The target was a putative acetyltransferase.

Target sequence: MEIRVDDLSGDQVKALIAEHLLGMAADSPPESIHALNLDGLKKPEITFWCAWEGDELLGCGAIKELNAEHGELKSMRTASAHLRKGVARHMLTHIIEEATSRGYQRISLETGSMDSFIPARKLYEDFGFEYCEPFADYVPDPNSKFMTKVIG

Starting minibinder: GKYNIVVLEEEKDGKYFADIFIFKNGKIVASEDVEYTEDDDFIVYVKTDDTELRFRIKNGEITLIDSNGKEHPEEEFNKLF

Co-folded model of the target and the binder:
């Protein structure tokens, strides 16, 4: 498994982002969806990675720099054909290592509060994320949960 | 509905780029990519194994044309099938 920064130009990556957006729309009202479309992922404060096995895309993840000490985890998705291979865990490990090397002291995230998001929330709990109040420009939302991890 | 539609959009240097994905049962069954400007007015046809979806590009926006010729904005795409 190789994890590398991606420029979102490839057909496989675009298909995975479309799959991610479809999944978010199926489980959340539109006003509670914070998933980034292609334009949002290409902003300079975003670093986007893909996990590969040869030429096959396994998954993706991103970090958004909120400030010099705080990053937001975004766009975590494992390709449906590659579930249960530890892809999300490897990606999260990689992103936390990168955030630490940048000098971030904290990583935070927003995720869904619905039952379909339980696997994601358990993954984050296993990595030592704890529930927190909304951060940055987020507001309280019954369809959202917020989590944070001190890393610095 | 029977189909779900996701559009990935990007604007660069005064041009718009869209990738239209058609899903059936959670799987991509067709896709098309298109480049356009705010001055363009044309129809994009996206063919699946059992139908053909028609999308109009006009005024920098993408609408879906239903079987009666009525145009639907992007927020309605997933309510039509």
């Amino acid at each position: 498994m190789e994890i590398r920064v991606d420029d979102l130009s490839g057909d496989q990556v675009k298909a995975l982002i479309a799959e991610h957006l479809l999944g978010m729309a199926a489980d959340s009202p539109p006003e509670s969806i914070h998933a980034l479309n292609l334009d949002g992922l290409k902003k300079p404060e975003i670093t986007f990675w893909c996990a590969w096995e040869g030429d096959e895309l396994l998954g993706c993840g991103a970090i958004k720099e909120l400030n010099a000490e705080h990053g937001e985890l975004k766009s975590m998705r494992t390709a449906s054909a590659h579930l249960r291979k530890g892809v999300a865990r490897h990606m999260l490990t990689h992103i936390i290592e990168e955030a630490t090397s940048r000098g971030y002291q904290r990583i935070s995230l927003e995720t869904g509060s619905m039952d379909s998001f339980i696997p994601a929330r358990k993954l984050y709990e296993d990595f030592g994320f704890e529930y927190c109040e909304p951060f940055a420009d987020y507001v309280p939302d019954p369809n959202s949960k917020f989590m944070t991890k001190v890393i610095g | 509905g029977k189909y779900n539609i996701v559009v990935l959009e990007e604007e660069k240097d005064g041009k718009y780029f869209a990738d239209i994905f058609i899903f059936k049962n959670g799987k991509i069954v067709a896709s098309e990519d298109v480049e356009y400007t705010e001055d363009d007015d044309f129809i994009v046809y996206v063919k699946t194994d059992d139908t053909e979806l028609r999308f109009r590009i006009k005024n920098g926006e993408i609408t879906l044309i239903d079987s009666n010729g009525k145009e639907h904005p992007e927020e309605e795409f997933n309510k039509l099938f």

All structures and outcomes below were predicted by computer, and none was measured.

The first variant made the swap F21Y in the binder's second strand, where F21 rested on K14, A15 and A18 of a target helix. Predicted binding was essentially unchanged, and the starting design remained the parent. Tyrosine met the same residues, suggesting that the ring mattered and the hydroxyl added little.

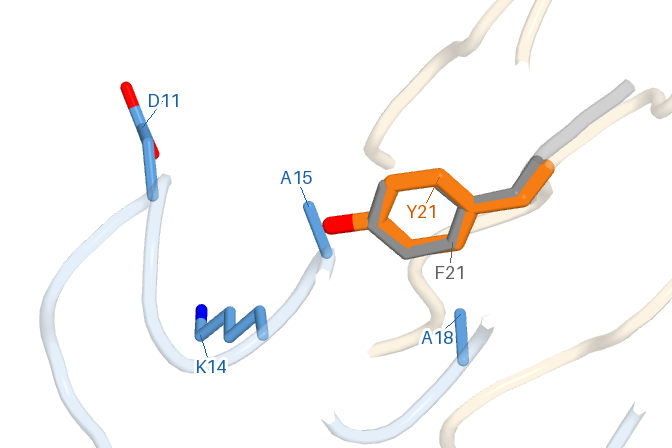
F21Y near target D11, K14, A15 and A18, with the old side chain gray, the new one orange and target residues blue. Dashes in these pictures mark polar contacts in a single prediction; a bond that most other predictions lack is treated as absent in the text.

L64F replaced a leucine in the binder's sixth strand that had no lasting contact with the target. Predicted binding improved, and this variant became the parent. The phenylalanine made no lasting contact either, so the contacts did not explain the gain.

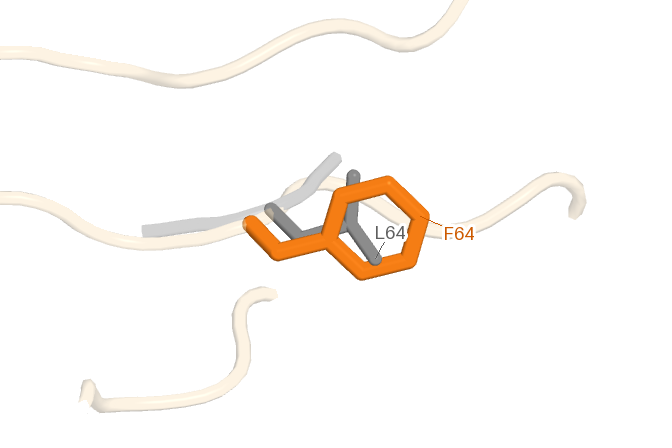
L64F, with no target residue close enough to draw.

F21Y was then tried on the new parent, whose F21 still lay against target K14, A15 and A18. The swap was predicted to be tolerated without benefit and was not kept. Again, tyrosine reproduced the contacts of phenylalanine.

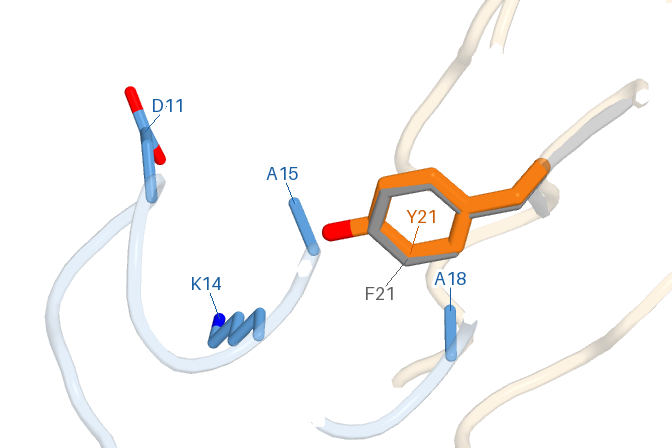
F21Y beside target D11, K14, A15 and A18.

V6I+E9R+E10Q+F21D altered the first two strands. V6 had touched target A18, L21 and L22, E9 had hydrogen-bonded to the backbone of N37 and D39, E10 had formed a salt bridge with K42, and F21 had covered K14, A15 and A18. Predicted binding fell sharply, and the variant could not be placed reliably. Putting a charge on the nonpolar patch and removing a salt bridge were both plausible causes, but no swap could be singled out.

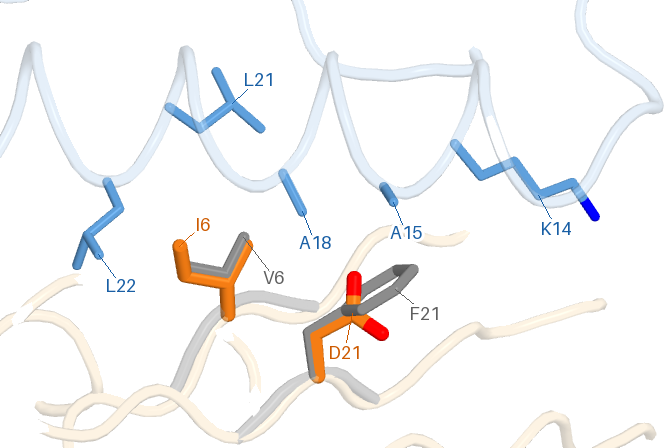
F21D and V6I laid onto the parent's pose, with target K14, A15, A18, L21 and L22.

E9R+E10Y+E11N+F23R replaced the same two glutamates, along with E11, which grazed target D39, and F23, which lay on target A18, E19 and L22. The set was predicted to be severely damaging and gave no dependable pose. Like the preceding variant, it included E9R and removed both E10 and an aromatic ring, leaving the cause unresolved.

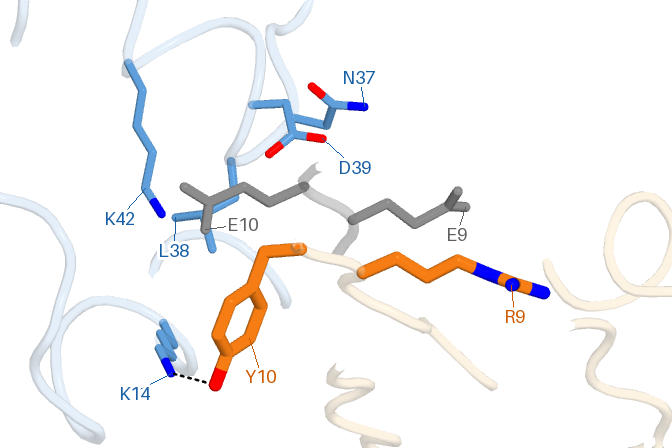
E10Y and E9R with target K14, N37, L38, D39 and K42.

E9V+E74A+E75K+L80H combined a swap at E9, the backbone partner of target N37 and D39, with three in the binder's C-terminal loop that replaced residues lacking stable target contacts. Predicted binding improved, making this the parent.

The binder settled into a shifted pose. V9 paired its backbone with target L36 and L38, while binder Y3 and I5 paired with target E31 and S32. In the loop, A74 touched target I33, K75 formed backbone hydrogen bonds with I33 and A35, and H80 met M24 and E110. Valine favors strands and may have encouraged the longer pairing, although the credit belonged to the four swaps together.

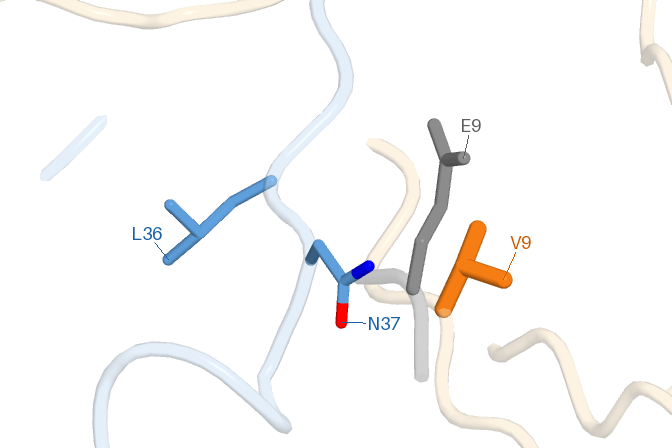
E9V alongside target L36 and N37.

K2E+V6I+F21M+I28L changed binder K2, which touched target P30, and three residues on the target helix: V6 at A18, L21 and L22, F21 at K14, A15 and A18, and I28 at A15. Predicted binding was greatly reduced, and the binder's position became uncertain. The helix-facing swaps all stayed hydrophobic, so shape may have mattered, but the charge reversal could also have been responsible.

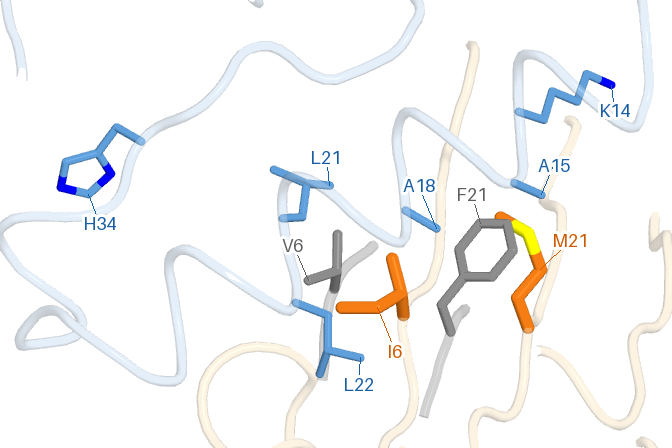
V6I and F21M with target K14, A15, A18, L21, L22 and H34.

N78D added a negative charge at a binder loop position with no persistent target contact. Predicted binding stayed level, and the parent was retained. D78 did not engage the target either. Binder K79 lost a salt bridge to target D141 and H80 left M24 and E110, suggesting that those contacts were dispensable.

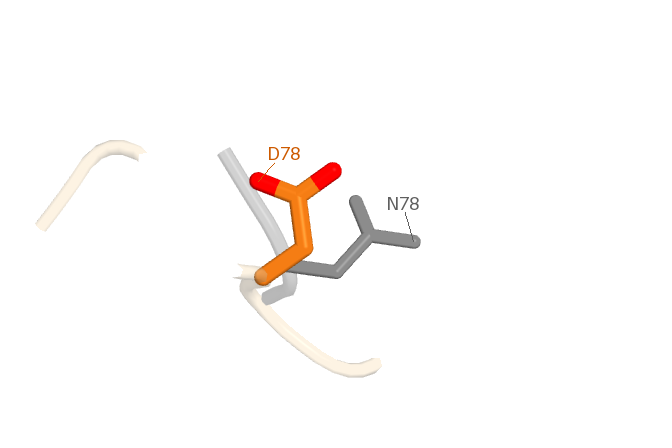
N78D, with no target residue within drawing range.

I5R targeted the binder's first strand, where I5 paired its backbone with target S32 and H34 and leaned on I33. The swap was predicted to be highly damaging. Arginine held no stable contact, the pose moved, and binder K2, Y3 and V7 lost contacts too. A long, charged side chain probably suited target I33 poorly, loosening this end of the pairing.

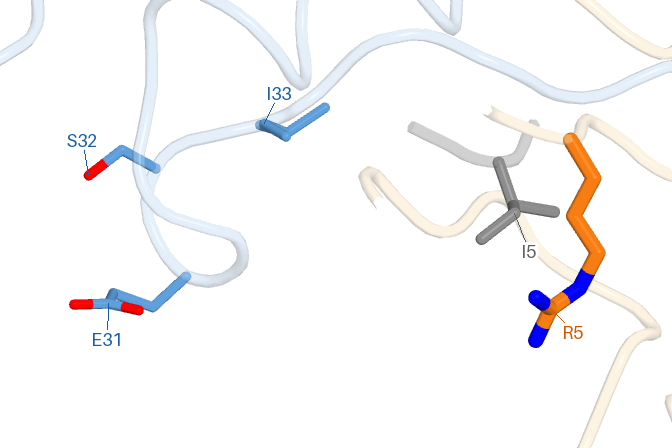
I5R near target E31, S32 and I33.

F21A removed the binder's ring from target K14, A15 and A18. Predicted binding dropped steeply. Alanine only brushed A18, and binder I28 lost its hold on A15. Small alanines on a helix leave room for a broad side chain, which a methyl group apparently could not replace.

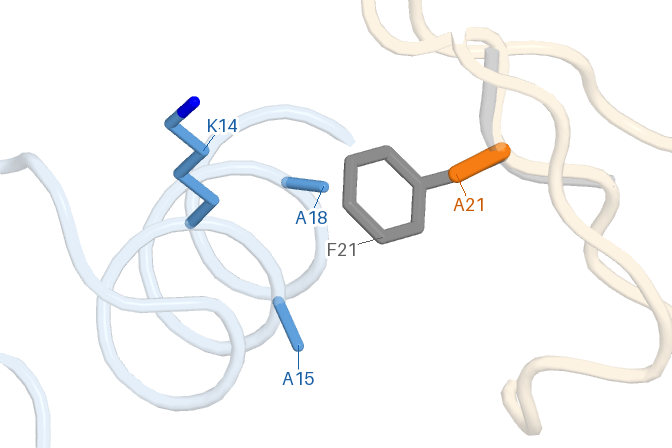
F21A facing target K14, A15 and A18.

D33K reversed a charge in the binder's third strand, where the aspartate had no regular target partner. The swap was predicted to be advantageous and was carried into the parent. K33 formed a salt bridge with target D11, which likely outweighed its proximity to the positive target K14.

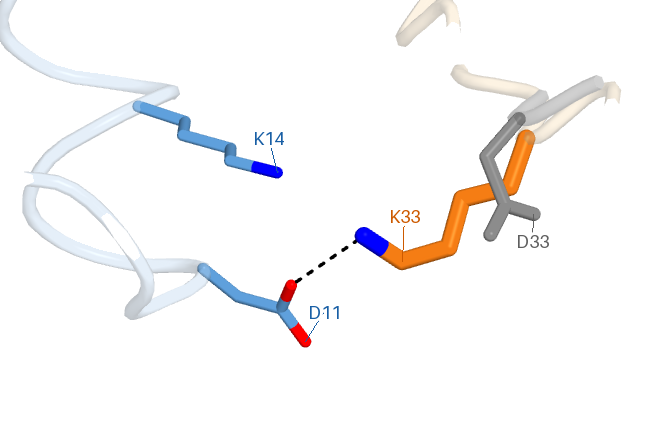
D33K with target D11 and K14.

I5L exchanged the binder's isoleucine, which touched target I33 and paired with S32 and H34, for its isomer. Predicted binding was reduced. Leucine still reached I33, but its backbone bonds disappeared, as did the pairing of binder Y3, and the pose shifted. Together with I5R, this suggested that the position needed both hydrophobicity and the strand-favoring branch that isoleucine carries next to its backbone.

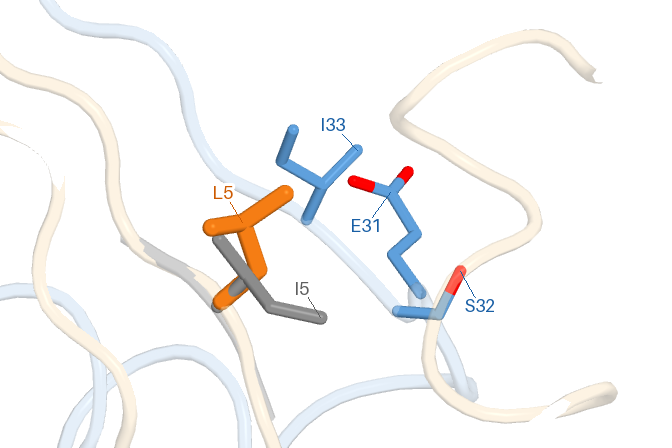
I5L beside target E31, S32 and I33.

In L8Q+V9W+F64Y+K79D, the outgoing L8 had nestled among target K14, I17, L36 and L38, and V9 had paired with L36 and L38. F64 by now touched target E31 and I33, while K79 skimmed K74 and D137. Predicted binding suffered a large loss. In an altered pose, Q8 met A18 and L38, the other new residues made no consistent contact, and binder Y3 and I5 lost backbone bonds. A polar group in a hydrophobic site and a bulky ring in the paired strand were both suspects.

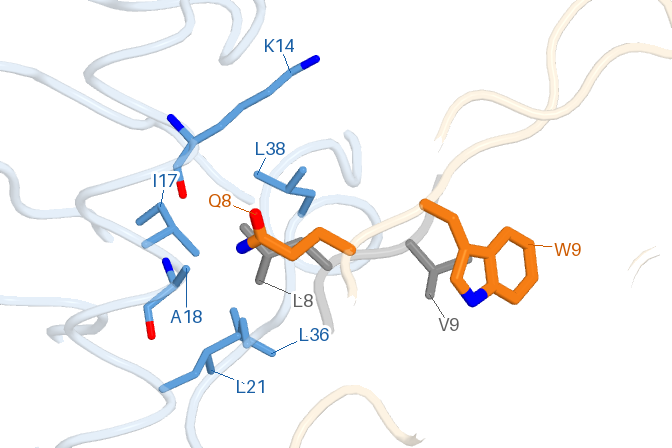
L8Q and V9W with target K14, I17, A18, L21, L36 and L38.

F21S put a small polar residue in place of the binder's ring on target K14, A15 and A18. Predicted binding was much reduced. Serine scarcely reached A18, and binder I28 again left A15. Since tyrosine had been tolerated and alanine had not, the likely problem was lost bulk rather than the hydroxyl.

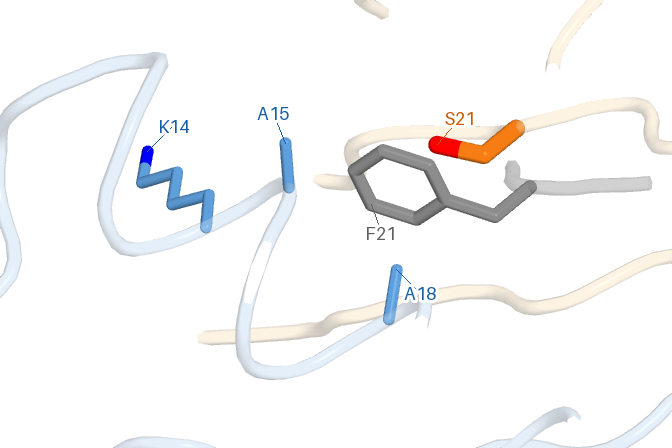
F21S facing target K14, A15 and A18.

D19E+F64Y+D66E+F77Y made four conservative swaps. D19 had formed a salt bridge with target K14, F64 had touched E31 and I33, D66 had sat near the like-charged E31, and F77 had rested on L21 and M24 while pairing with A35. The combination was predicted to be damaging. E19 kept the salt bridge, but Y64 and E66 had no steady partners, Y77 moved its ring to I33, and binder K33 lost its bridge to D11. Uncovering target L21 and M24 may have contributed, though no swap was tested alone.

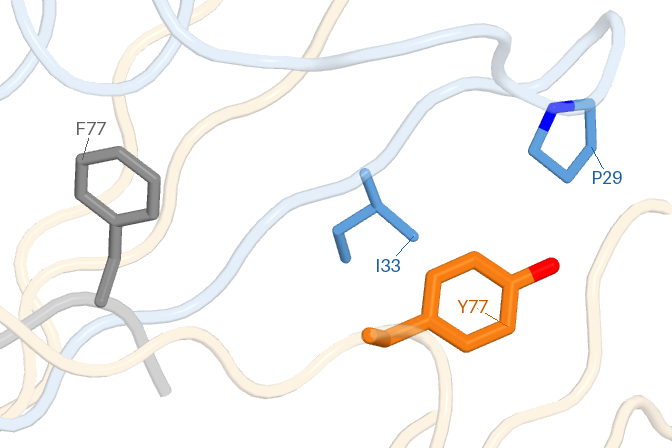
F77Y with target P29 and I33, the old binder laid onto the new pose.

F64K replaced the binder's ring at target E31 and I33 with a positive side chain. Predicted binding was about the same, so the parent stayed. Lysine formed a salt bridge with E31, perhaps making up for the lost packing.

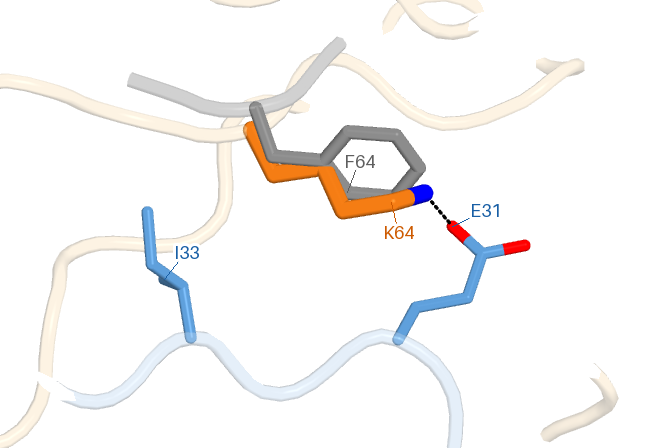
F64K near target E31 and I33.

The best design carried E9V+D33K+L64F+E74A+E75K+L80H. Its predicted binding was far better than that of the start, and its interface was modelled with confidence.

Final sequence: GKYNIVVLVEEKDGKYFADIFIFKNGKIVASEKVEYTEDDDFIVYVKTDDTELRFRIKNGEITFIDSNGKEHPAKEFNKHF

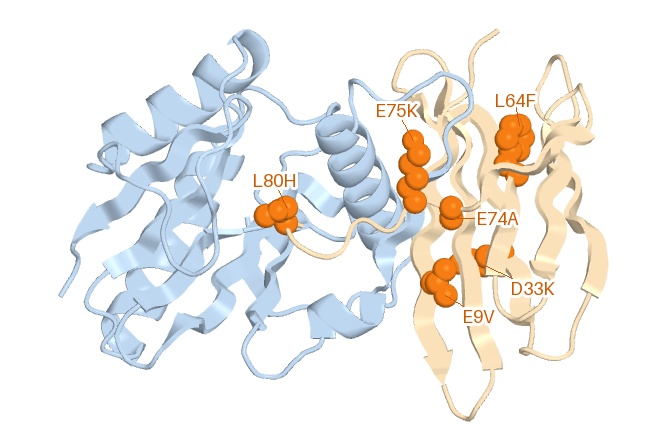
The final complex, with the target pale blue, the binder pale orange and side chains that differ from the start as orange spheres.

The predictions favored a binder whose first strand paired with the target from E31 to L38, using the branched I5, V7 and V9. They also favored hydrophobic cover along the target helix. An aromatic ring at binder position 21 had the clearest support, with V6, L8, F23 and I28 packed around it and loop residues F77 and F81 covering target L21 and M24.

Among charges, the predictions preferred lysine at binder position 33, opposite target D11, while the acidic E10 and D19 bridged to target lysines in the best design. Binder position 64 accepted phenylalanine or lysine, and position 78 asparagine or aspartate. The clearest things to avoid were a small residue at binder position 21 and arginine, or even leucine, at position 5.